Biochemist: How does a binder grip a surface of hydrophobic side chains and exposed backbone, bordered by charged loops? That is the problem posed by the C-terminal domain of CapF, a bacterial capsular polysaccharide assembly protein.

The target sequence is: MGKVRRLAIGEKAWTDARGWVLNPLPLAGLEGKPLGNFHVASMQPGAIRGNHAHGSAAEWLLFCGGPAALIAGEEEILVSGTEPELFEIPPGLPHAIVNRSDREIFVVVFYEEKELQTAPAKLL

The starting minibinder is: GEEEEEAAQRRPFAIVIAAMIAYLQQQAQSVSDPELRQQLYDMIDFLQEMLRLAASGEASAEDLREAVREGQAFINDYQRRRGGGDDDSSS

Computed backbone of the complex, before any changes:
């Protein structure tokens, strides 16, 4: 139904010799809203996650590394991994992710509900 | 060279840690239990220190990966307790 949205991080994600500053919550429109769930997925080279759809709520994926791909509905979106990239998966949209690099990468996952209803949808 | 490769190895972990800090800070603002709020602040302090050490070159990518593991374990436990906090049976 809906389509995946790439949310611009732009220059609001920055680093210096002292560390990193990135707050994905305002970019997702969730500033001031307590999140029901936040977790980190580690992905070994070639690993695939997802192959499902969530019926009731949006889900956000922050890719921390790459190259990788997000398959969502009819789209294949390439993630370079040179910068963090944030995506919003609308309710009901089948999606899967794959690490196409030779290194471990991480995807930070968050959403408003404590749990998402999940149905299988094989894309990869 | 070696310094650029080491910094590149640390970058994905540092980004994850920064996102964890943002989540934990938001949770600390909404939690009413002062003991739980203090635990959130303690984890935030640990993660912020790890980012500082990475920036100064005193923490390796492996140190940051371990910090991600520790942060994730804390978040898993926190989310479990938060969900169970409304159930007073046997507590």
């Amino acid at each position: 139904m809906g389509k995946v949205r790439r949310l611009a991080i732009g220059e609001k994600a920055w680093t210096d010799a002292r560390g990193w500053v990135l707050n994905p919550l305002p970019l997702a429109g969730l500033e001031g809203k307590p999140l029901g769930n936040f977790h980190v997925a580690s992905m070994q080279p070639g690993a695939i996650r997802g192959n499902h759809a969530h019926g009731s709520a949006a889900e956000w994926l922050l890719f921390c590394g790459g190259p990788a791909a997000l398959i969502a509905g009819e789209e294949e979106i390439l993630v370079s991994g040179t910068e963090p990239e944030l995506f919003e998966i609308p309710p009901g949209l089948p999606h899967a992710i794959v690490n196409r690099s030779d290194r471990e990468i991480f995807v930070v996952v968050f959403y408003e509900e404590k749990e998402l209803q999940t149905a299988p949808a094989k894309l990869l | 060279g070696e310094e650029e490769e080491e910094a590149a190895q640390r970058r994905p972990f540092a980004i994850v840690i920064a996102a964890m800090i943002a989540y934990l800070q938001q949770q600390a603002q909404s939690v009413s239990d002062p003991e739980l709020r203090q635990q959130l602040y303690d984890m935030i302090d640990f993660l912020q220190e790890m980012l500082r050490l990475a920036a100064s070159g005193e923490a390796s990518a492996e140190d940051l990966r371990e910090a991600v593991r520790e942060g994730q374990a804390f978040i898993n436990d926190y989310q479990r307790r938060r969900g169970g906090g409304d159930d007073d049976s046997s507590s």

Structural biologist: Its first and third helices face that surface. The complexes are models, and every binding outcome is a prediction drawn from them. Each design builds on the current lead, and edits carry forward only when it ranks higher.

Biochemist: What does A18Q do in the binder's first helix?

Structural biologist: The ranking hardly moves. Alanine grazes target W20 and L22, whereas glutamine rests against W20 and V21 and hydrogen-bonds to the W20 backbone, for no evident benefit.

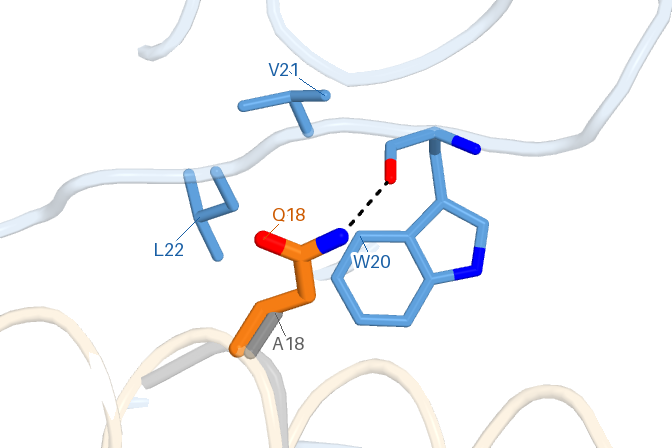
A18Q beside target W20, V21 and L22, with the old side chain gray, the new one orange and target residues blue. Dashes in these pictures mark polar contacts in a single prediction; the text follows the consensus of the predictions, so the two can differ.

Biochemist: And A19I, next door?

Structural biologist: Predicted affinity falls sharply. Alanine sits against target V108; isoleucine instead meets L22, P24, F38 and L62. Those are suitably hydrophobic partners, so I suspect the branched side chain is too bulky for the helix to settle.

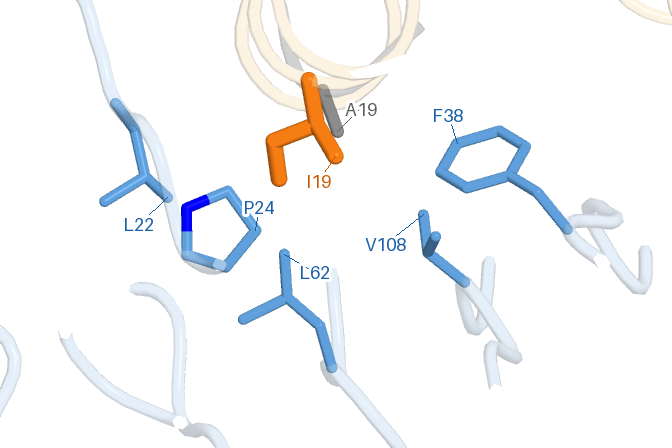
A19I among target L22, P24, F38, L62 and V108.

Biochemist: What about I75D in the third helix?

Structural biologist: It ranks lower. Isoleucine covers target F38, which aspartate scarcely reaches, and binder A19 loses target V108. A carboxylate is probably a poor substitute for hydrocarbon against that ring.

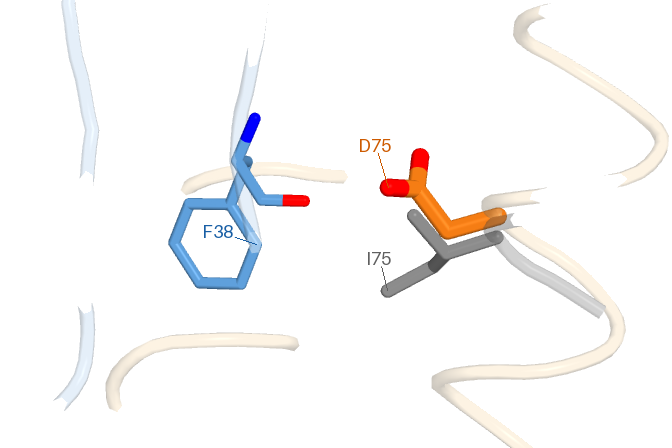
I75D beside target F38.

Biochemist: How does A55E fare in the second helix?

Structural biologist: It scores level with the current lead. Alanine's packing against target A17 and R18 gives way to a glancing contact with G19, and glutamate forms no salt bridge to the arginine.

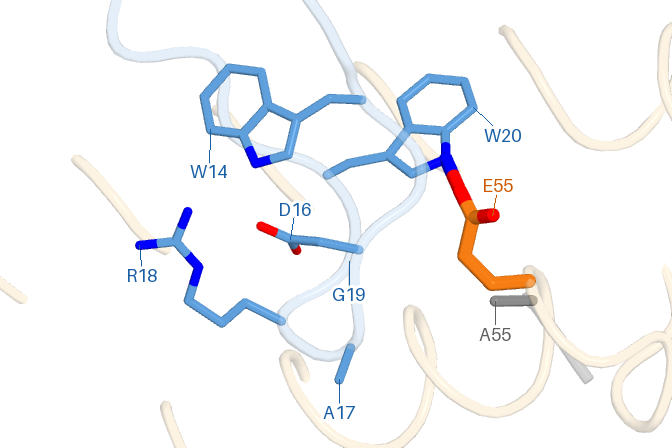
A55E near target A17, R18 and G19.

Biochemist: What happens with A14P in the first helix?

Structural biologist: Predicted affinity holds steady. Neither residue keeps a stable contact with the target. Contacts appear elsewhere, including a salt bridge from binder E5 to target R103, without lifting the design.

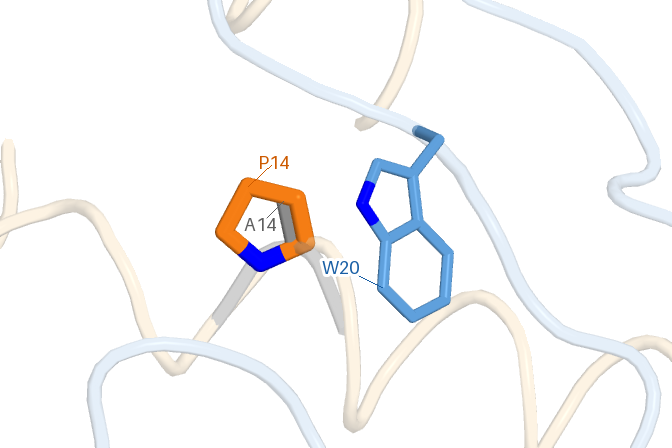
A14P near target W20.

Biochemist: And Q26N, farther along that helix?

Structural biologist: This design ranks higher and becomes the current lead. Asparagine keeps glutamine's contact with target L25 and its hydrogen bond to the K33 backbone, gives up P34, and adds a bond to the L35 backbone. The shorter side chain seems to place its amide better against this loop. Binder A18 and A19 also gain contact with target L22 and F38, respectively.

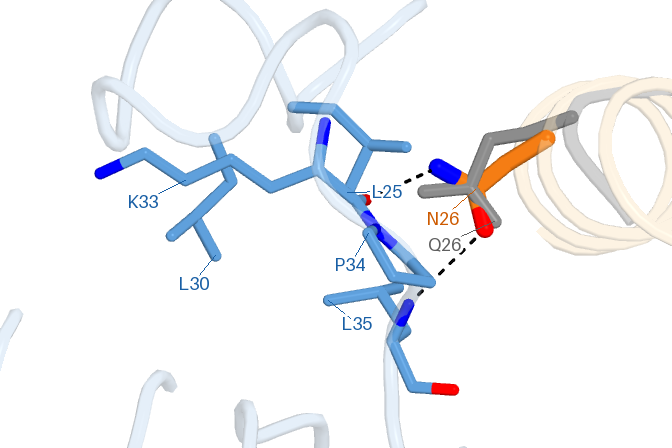
Q26N with target L25, K33, P34 and L35.

Biochemist: What does Q9M bring?

Structural biologist: No appreciable change in rank. Glutamine, early in the first helix, has no steady target partner, and methionine only brushes target R103.

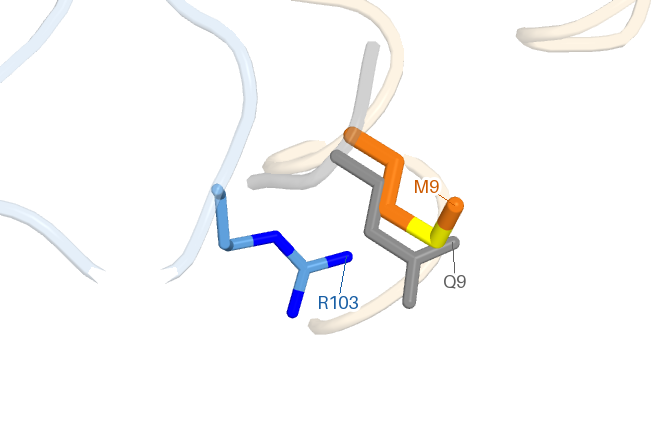
Q9M near target R103.

Biochemist: How about M20Y, midway along the helix?

Structural biologist: It is predicted to bind far worse. Tyrosine retains methionine's contact with target F38 and adds V40, but binder N26 and Q27 lose their hydrogen bonds to the target L35 backbone, and binder A19 leaves target F38. The rigid ring may shift the helix where flexible methionine fits.

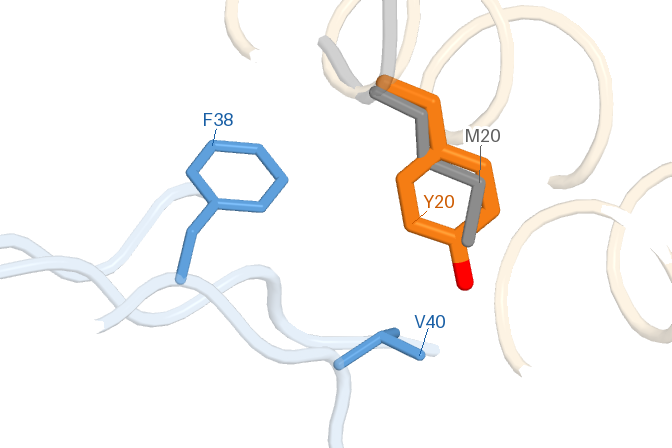
M20Y against target F38 and V40.

Biochemist: What comes of P12M?

Structural biologist: Predicted affinity rises, making this the current lead. Proline, in the first helix, only skims target C64, while methionine lies against C64, I105 and F106. It plausibly covers hydrophobic surface that proline leaves open. Binder E5 also gains a salt bridge to target R103.

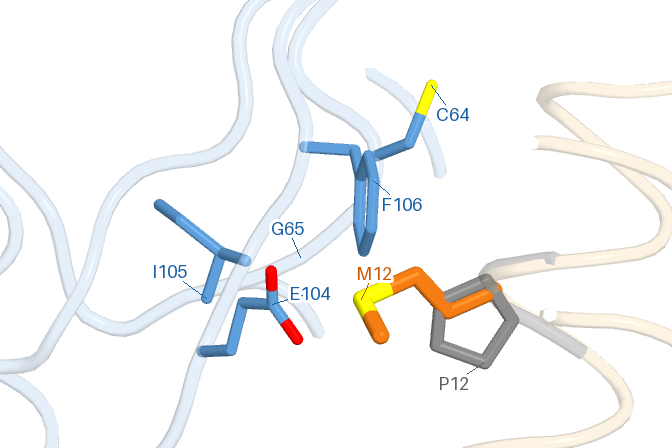
P12M with target C64, I105 and F106.

Biochemist: And A19W?

Structural biologist: It scores below the current lead. Alanine touches target F38 and V108; tryptophan spreads over P24, L25, F38, L62 and F110. Meanwhile binder M12, I15 and V16 lose target I105, C64 and F106, respectively, suggesting that making room for the ring disturbs packing along the helix.

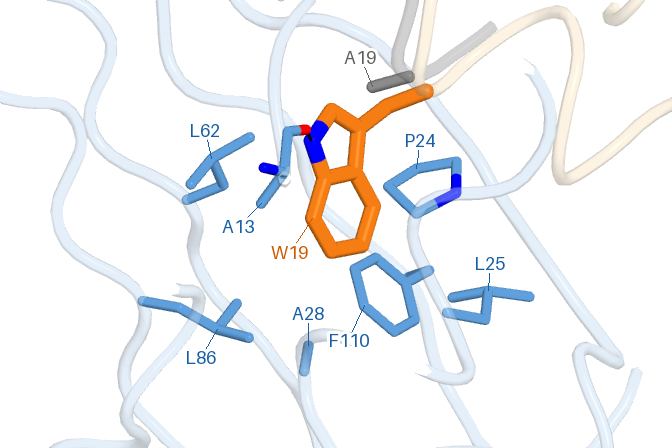
A19W among target P24, L25, L62 and F110.

Biochemist: What about E5Y/R82Y, on the first and third helices?

Structural biologist: Together they leave predicted affinity about the same. Binder Y5 still leans on target R103, without the salt bridge. Binder Y82 loses arginine's hydrogen bond to the target G36 backbone but removes a like charge near target K114. Losses and gains might cancel, though the pair cannot tell us.

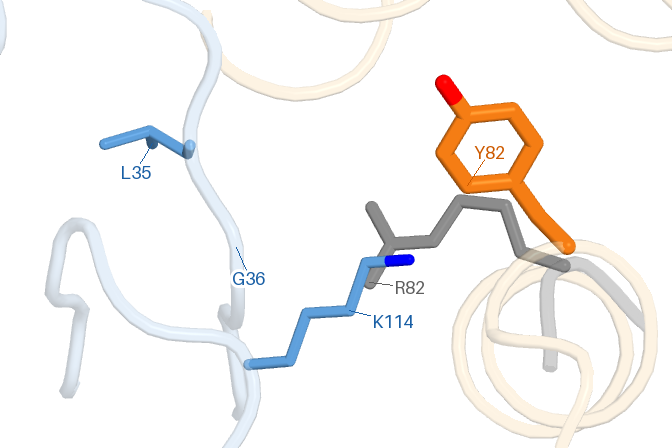
R82Y near target L35, G36 and K114.

Biochemist: How does A14Q/A19L do?

Structural biologist: It ranks far lower. Binder Q14 lacks the contact that alanine makes with target W20 in the current lead. Binder L19 keeps target F38 and V108 and adds L22 and L62. Crowding at 19 would fit the earlier designs, but neither edit is isolated.

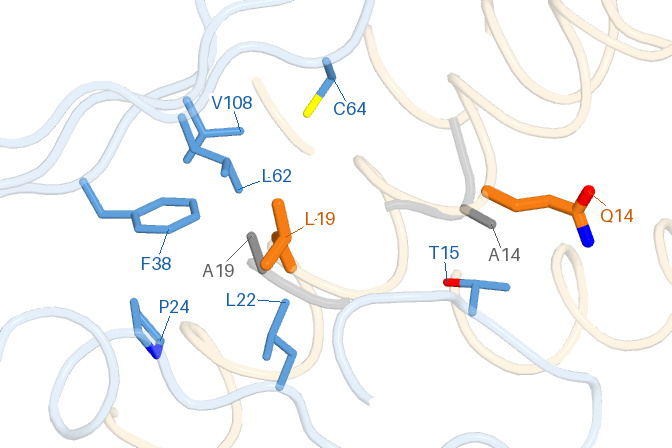
A14Q/A19L with target T15, L22, F38, L62 and V108.

Biochemist: And A22P, within the first helix?

Structural biologist: The design ranks about even. Proline keeps alanine's contact with target N23 and adds L25, while binder N26 loses target L25 and binder A19 loses target F38 and V108. The contacts don't explain why that costs so little.

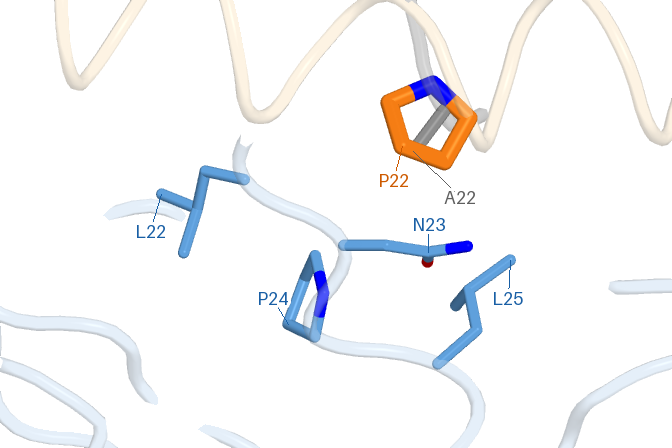
A22P beside target N23 and L25.

Biochemist: What does D86E do in the binder's tail?

Structural biologist: Predicted affinity is essentially unchanged. Aspartate lies near the like charge of target E115, whereas glutamate just brushes K114, with no salt bridge.

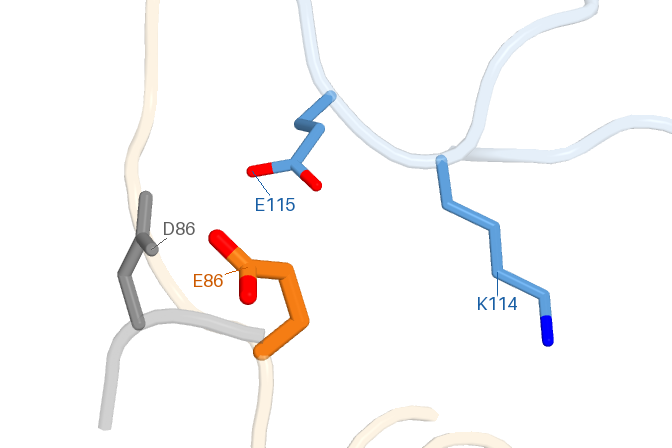
D86E near target K114 and E115.

Biochemist: What about A19H?

Structural biologist: It scores far below the current lead. Histidine keeps alanine's partners, target F38 and V108, and adds L22, P24 and L62. Burying a polar ring may hurt, but the hydrophobic replacements also lose, so limited room is the likelier shared cause. Size cannot be everything, since tryptophan costs less.

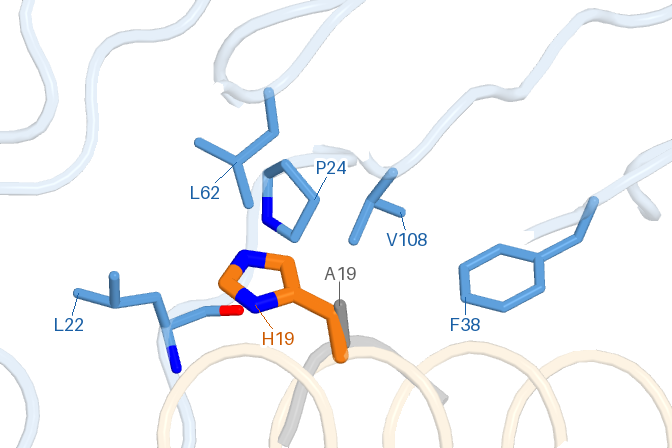
A19H among target L22, P24, F38, L62 and V108.

Biochemist: And V16P, a turn earlier?

Structural biologist: The ranking stays put. Proline, also compact and nonpolar, preserves valine's contacts with target V40, C64 and F106. Binder M12 loses target I105 and F106, perhaps offset by a new salt bridge from binder R69 to target E104.

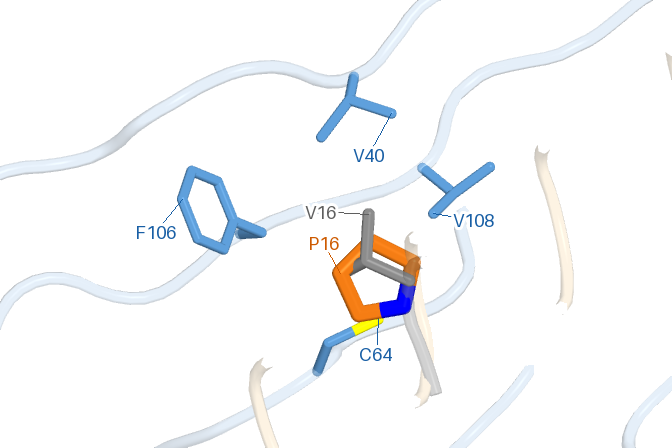
V16P against target V40, C64 and F106.

Biochemist: How does E5R/I15W fare?

Structural biologist: It is predicted to bind better and takes over as the current lead. Binder W15 keeps isoleucine's contacts with target C64 and P84 and extends across the loop to T82 and E83. Binder R5 still lies against target R103, but a like charge replaces the salt bridge. Binder M12 also gains target G65, and binder R65 gains target F106. The broad tryptophan ring is the more plausible source of the gain, though neither edit appears alone.

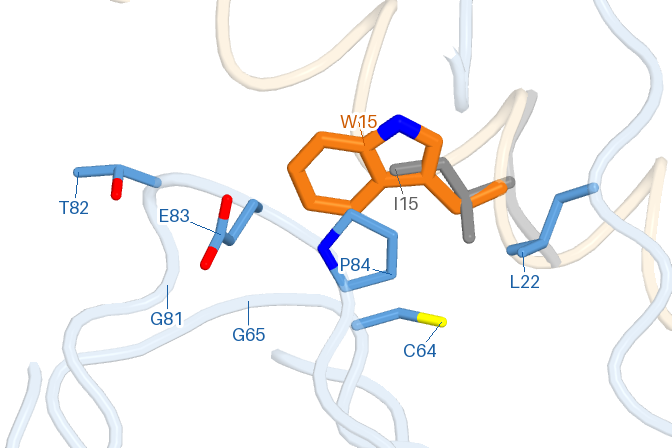
I15W with target C64, T82, E83 and P84.

Biochemist: What does Q9S offer?

Structural biologist: It scores on a par with the current lead. Serine hydrogen-bonds to target R103, which glutamine only grazes. At this edge, water probably competes well for such a bond.

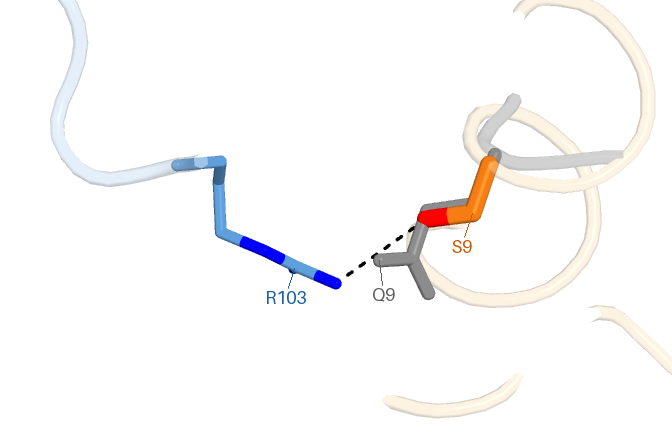
Q9S beside target R103.

Biochemist: And A14V?

Structural biologist: Predicted affinity barely shifts. Valine reaches target W20, where alanine now has no steady contact, while binder V68 loses target F106.

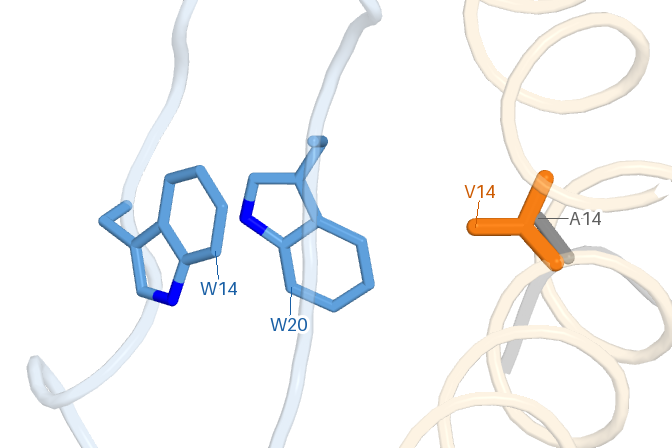
A14V near target W14 and W20.

Biochemist: Which design comes out best overall?

Structural biologist: The one carrying E5R/P12M/I15W/Q26N. It ranks far above the start, and its interface is predicted with confidence.

Its sequence is: GEEEREAAQRRMFAWVIAAMIAYLQNQAQSVSDPELRQQLYDMIDFLQEMLRLAASGEASAEDLREAVREGQAFINDYQRRRGGGDDDSSS

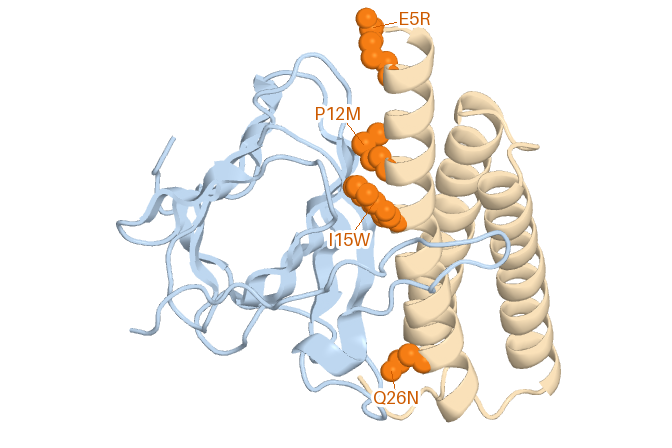
The whole final complex, with the target pale blue, the binder pale orange and side chains that differ from the start as orange spheres.

Biochemist: So what does this target want from a binder?

Structural biologist: The predictions favor hydrophobic side chains sized to their places. Binder M12, F13 and V16 cover the patch around target C64 and F106, and binder W15 reaches the loop from target T82 to P84, although its benefit is seen only alongside E5R. Binder M20, Y23 and I75 surround target F38, with a small alanine at binder 19 against target V108.

They also favor amides against exposed backbone, especially the short binder N26 at target K33 and L35. Binder Q27, Q72 and Q79 bond to the backbone of target L35, V40 and F38, respectively, though no edit tests them.

Avoid enlarging binder 19, putting tyrosine at 20 or placing an acid at 75. The edits at binder 9, 14, 18, 55 and 86 change little on their own, and extra contacts are no guarantee of higher predicted affinity, particularly when they come at the expense of packing and hydrogen bonds already in place.